# Reading mutations in a nanobody against a recombinase domain protein

The target is a resolvase/invertase-type recombinase catalytic domain-containing protein.

Target sequence: MRAICFIQEVKSGDLTMRQQILICRKALRKLRWPCVQEVYAQAGTEDQPLSLRPGMADLLRAAADGEADVLIVVDAEHLHCGRPELEGLIASLLCYGIHTFGVKCGWIEPGGRHWMALPNYDSEV

Starting nanobody, numbered sequentially rather than by an antibody scheme: QLQLVESGGGLVQAGGSMRLSCAASRNIDDFEEGWHRQAPGKQRELVAKILGDVTNYADSVKGRFTISRDNTKNTVYLQMNSLKVEDTAVYYCAAYLYFSRSEYWGQGTQVTVSS

This is the structural model for those sequences.
């Protein structure tokens, strides 16, 4: 699986940008998935629609060019967006054959509860 | 098709240890594998899961339980240490092939922790 990391920094978040990078890189090494791109959005940009954030154009271009198989994030909550935006991104990426994986939650699927979800996980973001 | 067979369950005293095994009928490299448990009168809950070498745990078992896999034996293990009475449940091995949405379950093994 050729992976793209997306990392959203927030000032008051539980993880810094560097912590998120290291978590994703460690997971990619354990999965043996080559990282083809790391995409970063600095603090203050989390208030923008997900499609307009820094690096999202590069991610979508890599998707359109067929250069990746998976988007990796630390967890679904580390996209810092509402559920409609999350569902829209996941669906758009799936049109290009790109799946979404959270290091802390596993595969992130649109529209449903996953049988391997951790306790108290729902289809909410 | 994939068949899963759990073993290693039984009776153990609180504070004790136990290892569960889940033998798969074929190669499991591409599967997300995990352990669920269901206590009497409760919903089934995920305990631990593994994909490749990436592991995730329920908060109630972190630091006490360890999931691992041996791909040469097509087997997944759950090492359970510092067992508590509330860990008493039927433990189910499960495997998920994400790309086909295929789910496979074992028949479960009883773990009983006595005080």
């Amino acid at each position: 699986m050729r992976a793209i990391c997306f990392i959203q920094e927030v000032k008051s978040g539980d993880l810094t940008m560097r912590q998120q990078i290291l978590i994703c890189r460690k997971a990619l090494r354990k999965l043996r998935w080559p990282c083809v791109q790391e995409v970063y959005a600095q603090a203050g940009t989390e208030d923008q629609p997900l499609s307009l954030r820094p690096g999202m154009a590069d991610l979508l271009r890599a998707a359109a060019d067929g250069e990746a198989d998976v988007l990796i994030v630390v967890d679904a909550e580390h996209l810092h967006c509402g559920r409609p935006e999350l569902e829209g991104l996941i669906a758009s990426l799936l049109c290009y054959g790109i799946h979404t994986f959270g290091v802390k939650c596993g595969w992130i699927e649109p529209g449903g509860r996953h049988w391997m979800a951790l306790p108290n996980y729902d289809s909410e973001v | 098709q994939l068949q899963l067979v759990e073993s290693g369950g039984g009776l153990v005293q609180a504070g004790g240890s136990m290892r569960l095994s889940c033998a798969a009928s074929r190669n499991i490299d591409d599967f997300e594998e995990g352990w669920h448990r269901q206590a009497p009168g409760k919903q089934r809950e995920l305990v631990a899961k593994i994909l490749g070498d990436v592991t995730n745990y329920a908060d109630s078992v972190k630091g006490r339980f360890t999931i691992s896999r041996d791909n040469t034996k097509n087997t997944v293990y759950l090492q359970m240490n510092s067992l508590k009475v509330e860990d008493t449940a039927v433990y189910y091995c499960a495997a998920y092939l994400y790309f086909s949405r295929s789910e496979y379950w074992g028949q479960g093994t009883q773990v009983t922790v006595s005080s």

Every structure and outcome here is a computed prediction, with nothing measured in a lab.

## 1. Tyr96Thr

Does binding go down after Tyr96Thr? Yes, it is predicted to fall. In the binder's CDR3 loop, Tyr96 hydrogen-bonds to target Glu109 and rests against target Trp115. Threonine has a hydroxyl too, but probably cannot reach as far, and the variant has no reliable modelled placement.

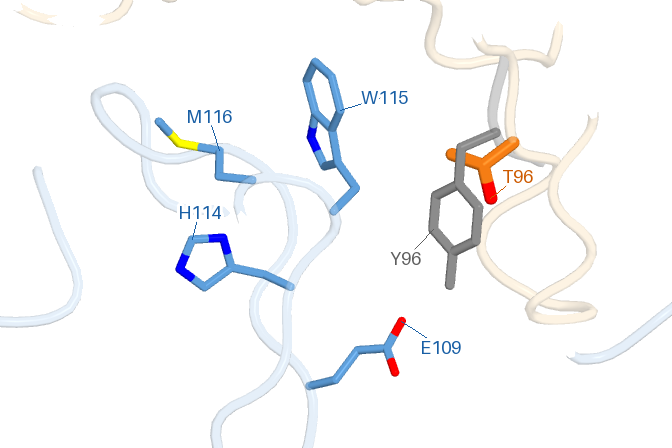
Tyr96Thr, with the old side chain in gray, the new one in orange, and target Glu109, His114, Trp115 and Met116 in blue. Dashes in these pictures mark polar contacts in a single prediction; the description keeps to bonds found in a majority of the models.

## 2. Tyr96Ile

Should we worry about Tyr96Ile? Yes, binding is predicted to worsen. Isoleucine is hydrophobic, but offers neither a ring for target Trp115 nor a hydroxyl for target Glu109. The modelled complex is uncertain, so this explanation is an inference.

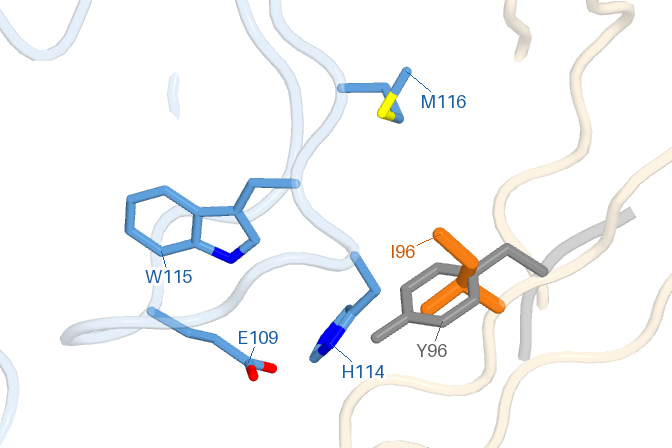
Tyr96Ile beside target Glu109 and Trp115.

## 3. Tyr96Ser

Does Tyr96Ser make the binder stick better? No, predicted binding is worse, and no dependable arrangement emerges. Little serine would presumably leave a gap beside target Trp115 and hold its hydroxyl too far from target Glu109.

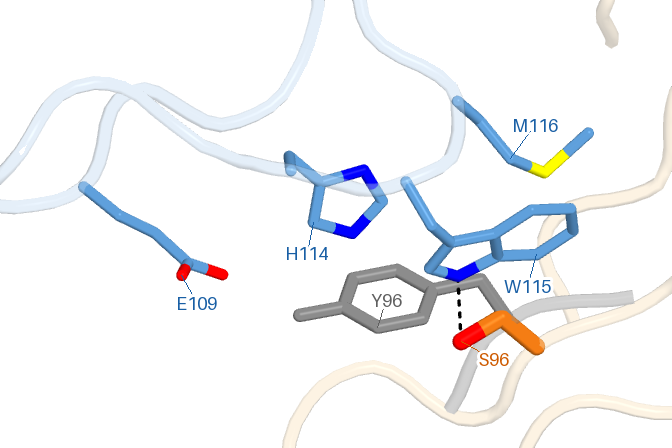
Tyr96Ser near target Glu109 and Trp115.

## 4. Asp53Ser

Would the binder hold on more firmly with Asp53Ser? No, about as firmly as before, by prediction. Either residue at this CDR2 position lies against target Lys30, suggesting that the negative charge adds little. Binder Glu103 gains a hydrogen bond to target Trp115 without evident benefit, and the starting design remains the parent sequence.

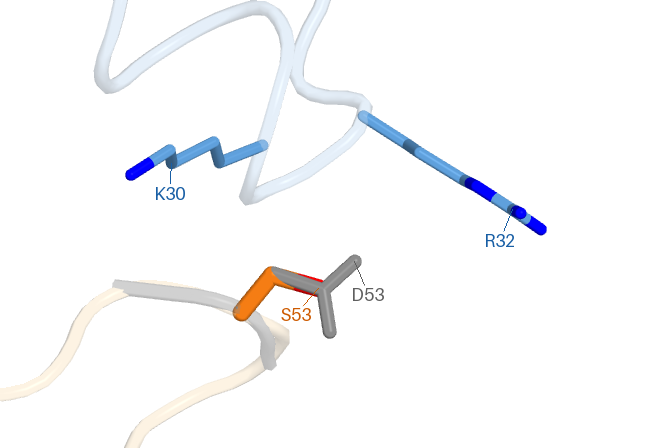
Asp53Ser with target Lys30 and Arg32.

## 5. Glu32Phe

Is Glu32Phe a gain, a loss or neutral for binding? A predicted loss. Glu32, in the binder's CDR1, leans on target Trp107. An aromatic ring can pair well with tryptophan, but may be too bulky here; the variant's structure is too uncertain to tell.

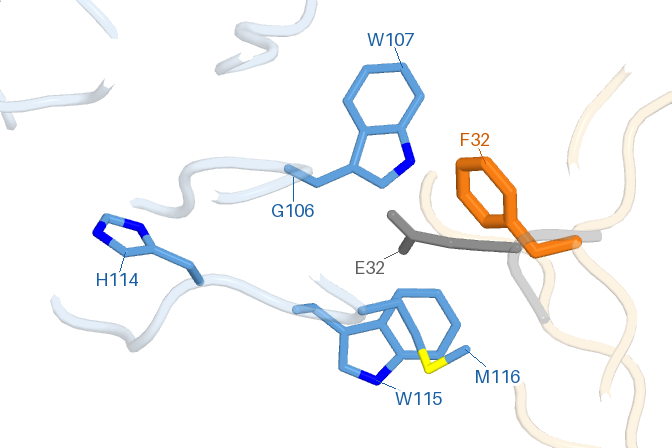
Glu32Phe among target Trp107, His114 and Met116.

## 6. Tyr96Asn

Is binding lost with Tyr96Asn? Yes, it is expected to decline, and the binder finds no convincing position. Asparagine can form hydrogen bonds, yet seems too short to span target Glu109 and Trp115 as tyrosine does.

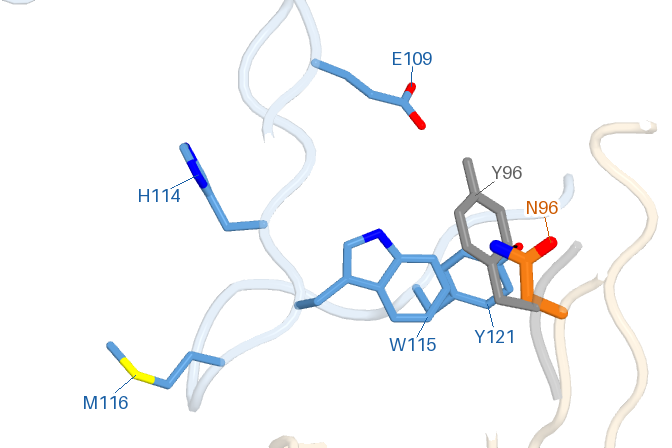
Tyr96Asn with target Glu109, Trp115 and Tyr121.

## 7. Asn56Glu

Does binding drop after Asn56Glu? Yes, computed binding drops. The binder's Asn56, in CDR2, hydrogen-bonds to the backbone of target Val103. Glutamate is longer, charged and lacks the amide's hydrogen-bond donor. Any of these might matter, but there is no trustworthy structure to decide among them.

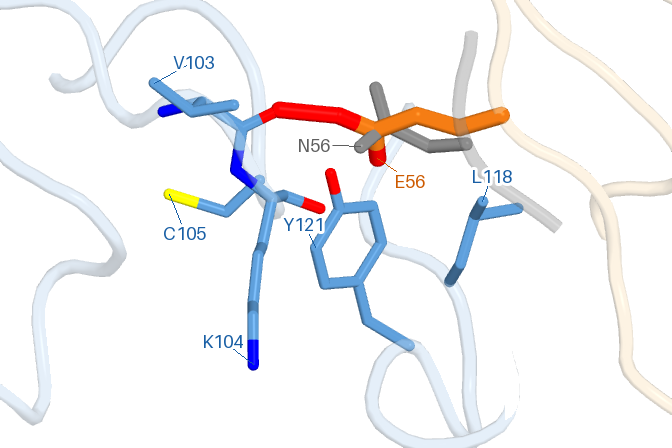
Asn56Glu near target Val103, Lys104 and Cys105.

## 8. Asn56Val

Should we fear for binding with Asn56Val? No, it is predicted to improve. Valine gives up the hydrogen bond to target Val103 and settles against target Lys104. Lysine has a long hydrocarbon stem, so a compact nonpolar neighbour may suit this spot better than an amide or an acid. This variant becomes the parent sequence.

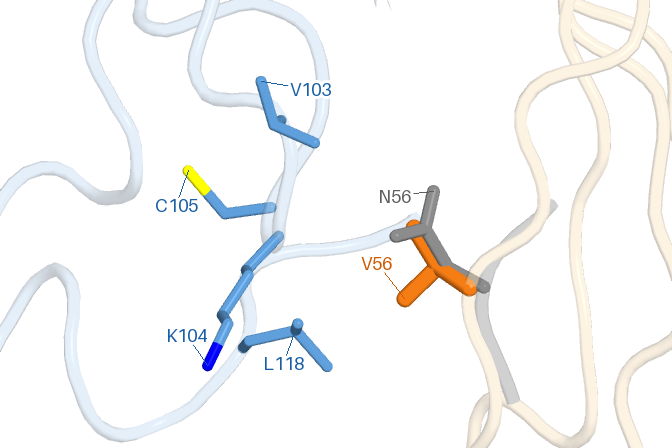
Asn56Val near target Val103, Lys104 and Leu118.

## 9. Leu51Asn

Does Leu51Asn tighten the binder's grip? No, the predicted grip weakens. In CDR2, Leu51 nestles among target Leu31, Phe101 and Trp107. Asparagine is similar in size but polar, and would probably shed water there with little compensation. Its own contacts cannot be assigned reliably.

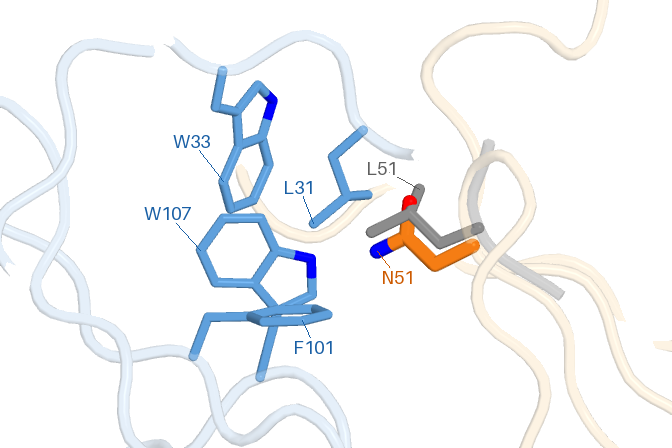
Leu51Asn among target Leu31, Trp33, Phe101 and Trp107.

## 10. Glu33Val

With Glu33Val, would the target be held more firmly? Yes, more firmly, according to the prediction. This CDR1 residue only grazes target Trp115 before the mutation and target Met116 after it, so the contacts do not explain the gain. Removing a charge near hydrophobic residues is one possibility. Val33 joins Val56 in the parent sequence.

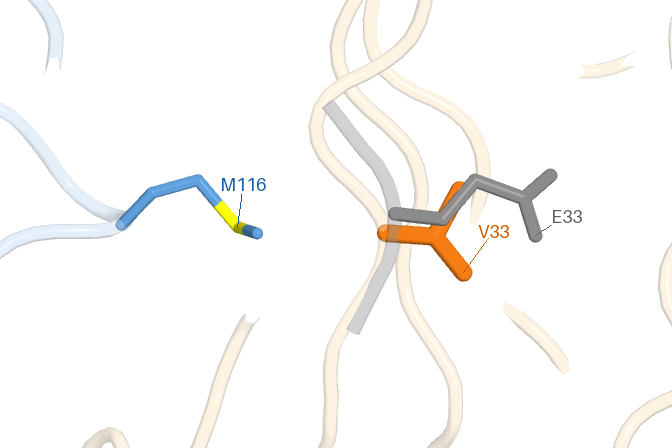
Glu33Val beside target Met116.

## 11. Glu32Ser

How would you class Glu32Ser: gain, loss or neutral? A large predicted loss, with no well-defined complex. Serine probably falls short of target Trp107, which glutamate touches. Since phenylalanine also fares worse, simply filling space does not seem to be enough.

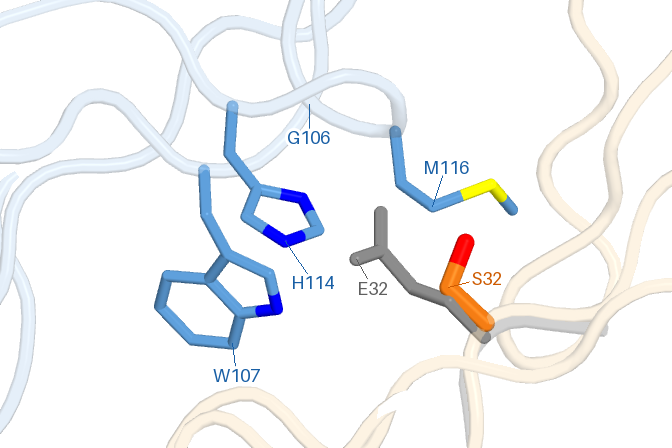
Glu32Ser with target Gly106 and Trp107.

## 12. Arg101His

Does Arg101His cost any binding? No, predicted binding is about preserved. The binder's Arg101, in CDR3, forms a salt bridge with target Glu109, which histidine hardly reaches. Binder His36 also loses contact with target Met116. The salt bridge appears dispensable, perhaps because water competes for its charges. The parent sequence keeps arginine.

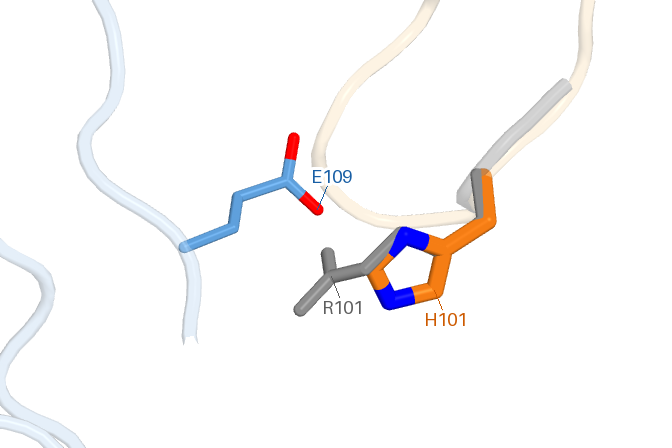
Arg101His beside target Glu109.

## 13. Tyr96Asn

With Val33 and Val56 now in the binder, does Tyr96Asn lower binding? Yes, predicted binding falls steeply, and the placement becomes uncertain. In this parent sequence, Tyr96 hydrogen-bonds to target Glu109 and also touches target His114, Trp115 and Met116. The two valines apparently cannot make up for losing so well-connected a ring.

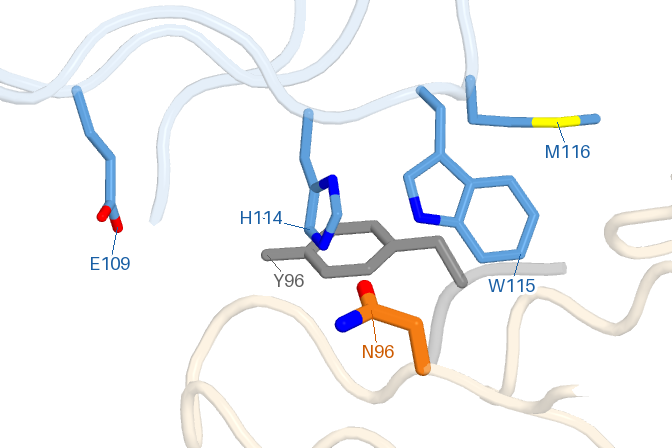
Tyr96Asn among target Glu109, His114, Trp115 and Met116.

## 14. Lys49Glu

Is Lys49Glu cause for concern? Yes, binding is predicted to worsen greatly. The binder's Lys49, in CDR2, hydrogen-bonds to the backbone of target Cys105 and Met116 and lies along that methionine. Lysine donates hydrogen bonds to carbonyl oxygens, whereas glutamate would likely repel them. The variant yields no credible docking to confirm this.

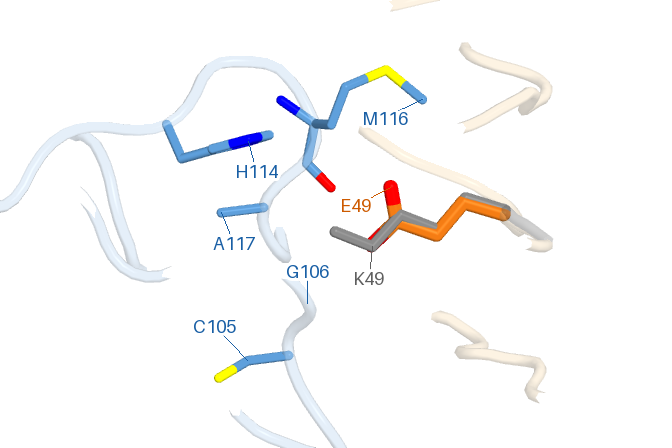
Lys49Glu laid onto the parent sequence's pose, with target Cys105 and Met116.

## 15. Glu32Leu

Does Glu32Leu help the binder stick? No, computed binding is far worse, and the arrangement is unresolved. If the contact with target Trp107 needed only a hydrophobic partner, leucine might serve. With phenylalanine and serine also losing, glutamate's charge or flexible shape seems to matter, though its contacts do not reveal why.

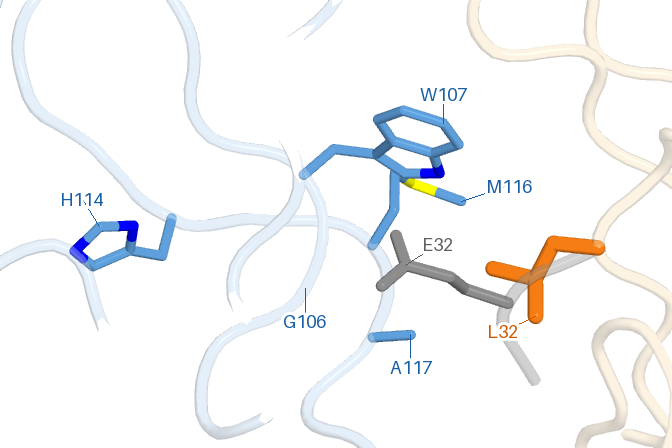
Glu32Leu near target Trp107, His114 and Met116.

## 16. Phe99Ile

Would Phe99Ile give a firmer hold? No, the predicted hold is much the same. In CDR3, Phe99 touches target Met1, His99 and Trp107, while isoleucine merely brushes that histidine. Binder Tyr98 also loses its hydrogen bond to target His99 and its contact with target Glu109.

New packing may compensate: binder Leu51, Tyr96 and Tyr98 now meet target Trp33, Trp107 and Met1, respectively. The parent sequence keeps phenylalanine.

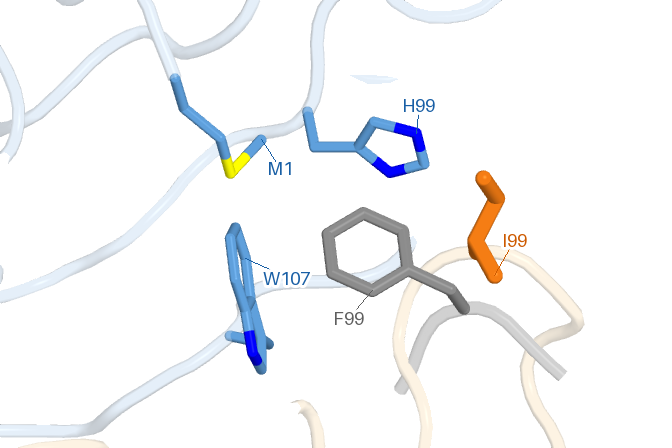
Phe99Ile with target Met1, His99 and Trp107.

## 17. Val54Leu

Where does Val54Leu belong: gain, loss or neutral? It is a large predicted gain. Val54, in CDR2, sits against Ala27, Lys30 and Leu31 on a target helix. Leucine keeps these contacts and also reaches target Phe101 on a strand, plausibly filling a hydrophobic space between the two. Although binder Tyr96 stops packing against target Glu109, Leu54 enters the parent sequence.

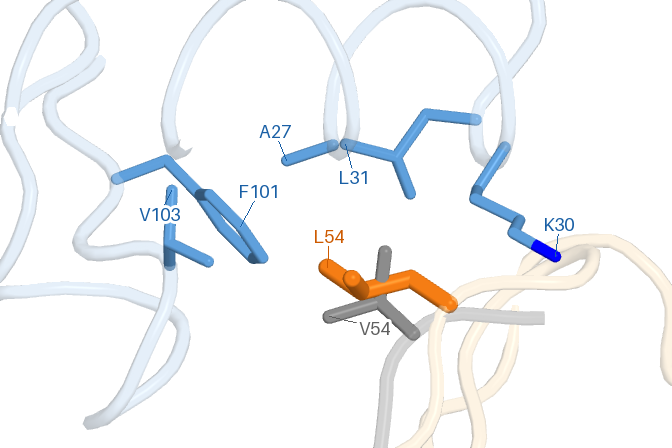
Val54Leu among target Ala27, Lys30, Leu31 and Phe101.

## 18. Tyr98Arg

Is binding lost with Tyr98Arg? Yes, it is predicted to decline sharply. Arginine at this CDR3 position still touches target His99, Trp107 and Glu109, but loses tyrosine's hydrogen bond to the histidine and forms no salt bridge with the glutamate.

Contacts shift elsewhere too. Target Trp107 exchanges binder Glu32 and Phe99 for binder Leu51 and Tyr96, and binder Val56 leaves target Lys104. The tyrosine may therefore help organize the wider interface, and it stays.

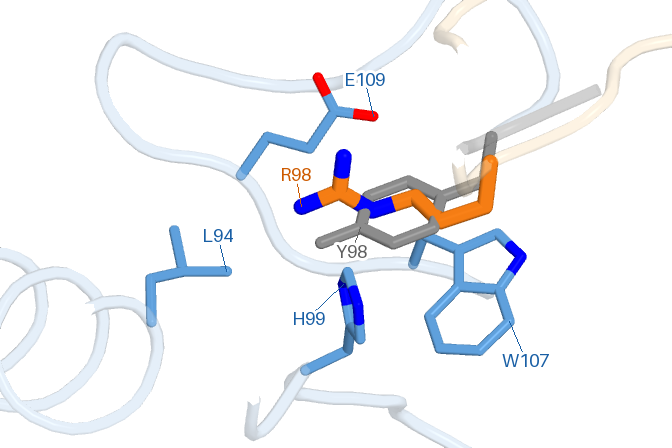
Tyr98Arg with target His99, Trp107 and Glu109.

## What does this target want from a binder?

The best design carries Glu33Val+Val54Leu+Asn56Val. Its interface is modelled with confidence, and it is predicted to bind far better than the start.

Final sequence: QLQLVESGGGLVQAGGSMRLSCAASRNIDDFEVGWHRQAPGKQRELVAKILGDLTVYADSVKGRFTISRDNTKNTVYLQMNSLKVEDTAVYYCAAYLYFSRSEYWGQGTQVTVSS

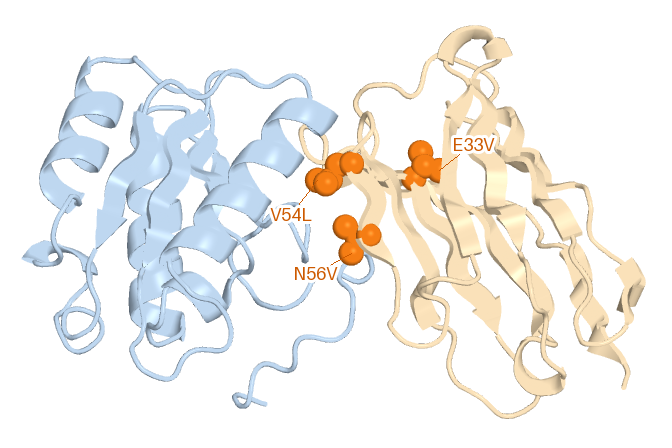
The final complex, with the target in pale blue, the binder in pale orange, and the side chains from Glu33Val+Val54Leu+Asn56Val as orange spheres.

In the binder's CDR2, the predictions favor leucines at 51 and 54 against target Leu31 and Phe101, a compact valine at 56 beside target Lys104 and Leu118, and lysine at 49 to bond with the target backbone. In CDR3, they favor tyrosines at 96 and 98, each combining ring packing with a hydrogen bond, to target Glu109 and His99 respectively. In CDR1, they favor glutamate at 32 and valine at 33, for less clear reasons.

Binder positions 53, 99 and 101 each tolerate the one replacement tried. The predictions advise against smaller, nonaromatic residues at 96, arginine at 98, a polar amide at 51, glutamate at 33, 49 or 56, and trading the glutamate at 32 for a small or hydrophobic side chain.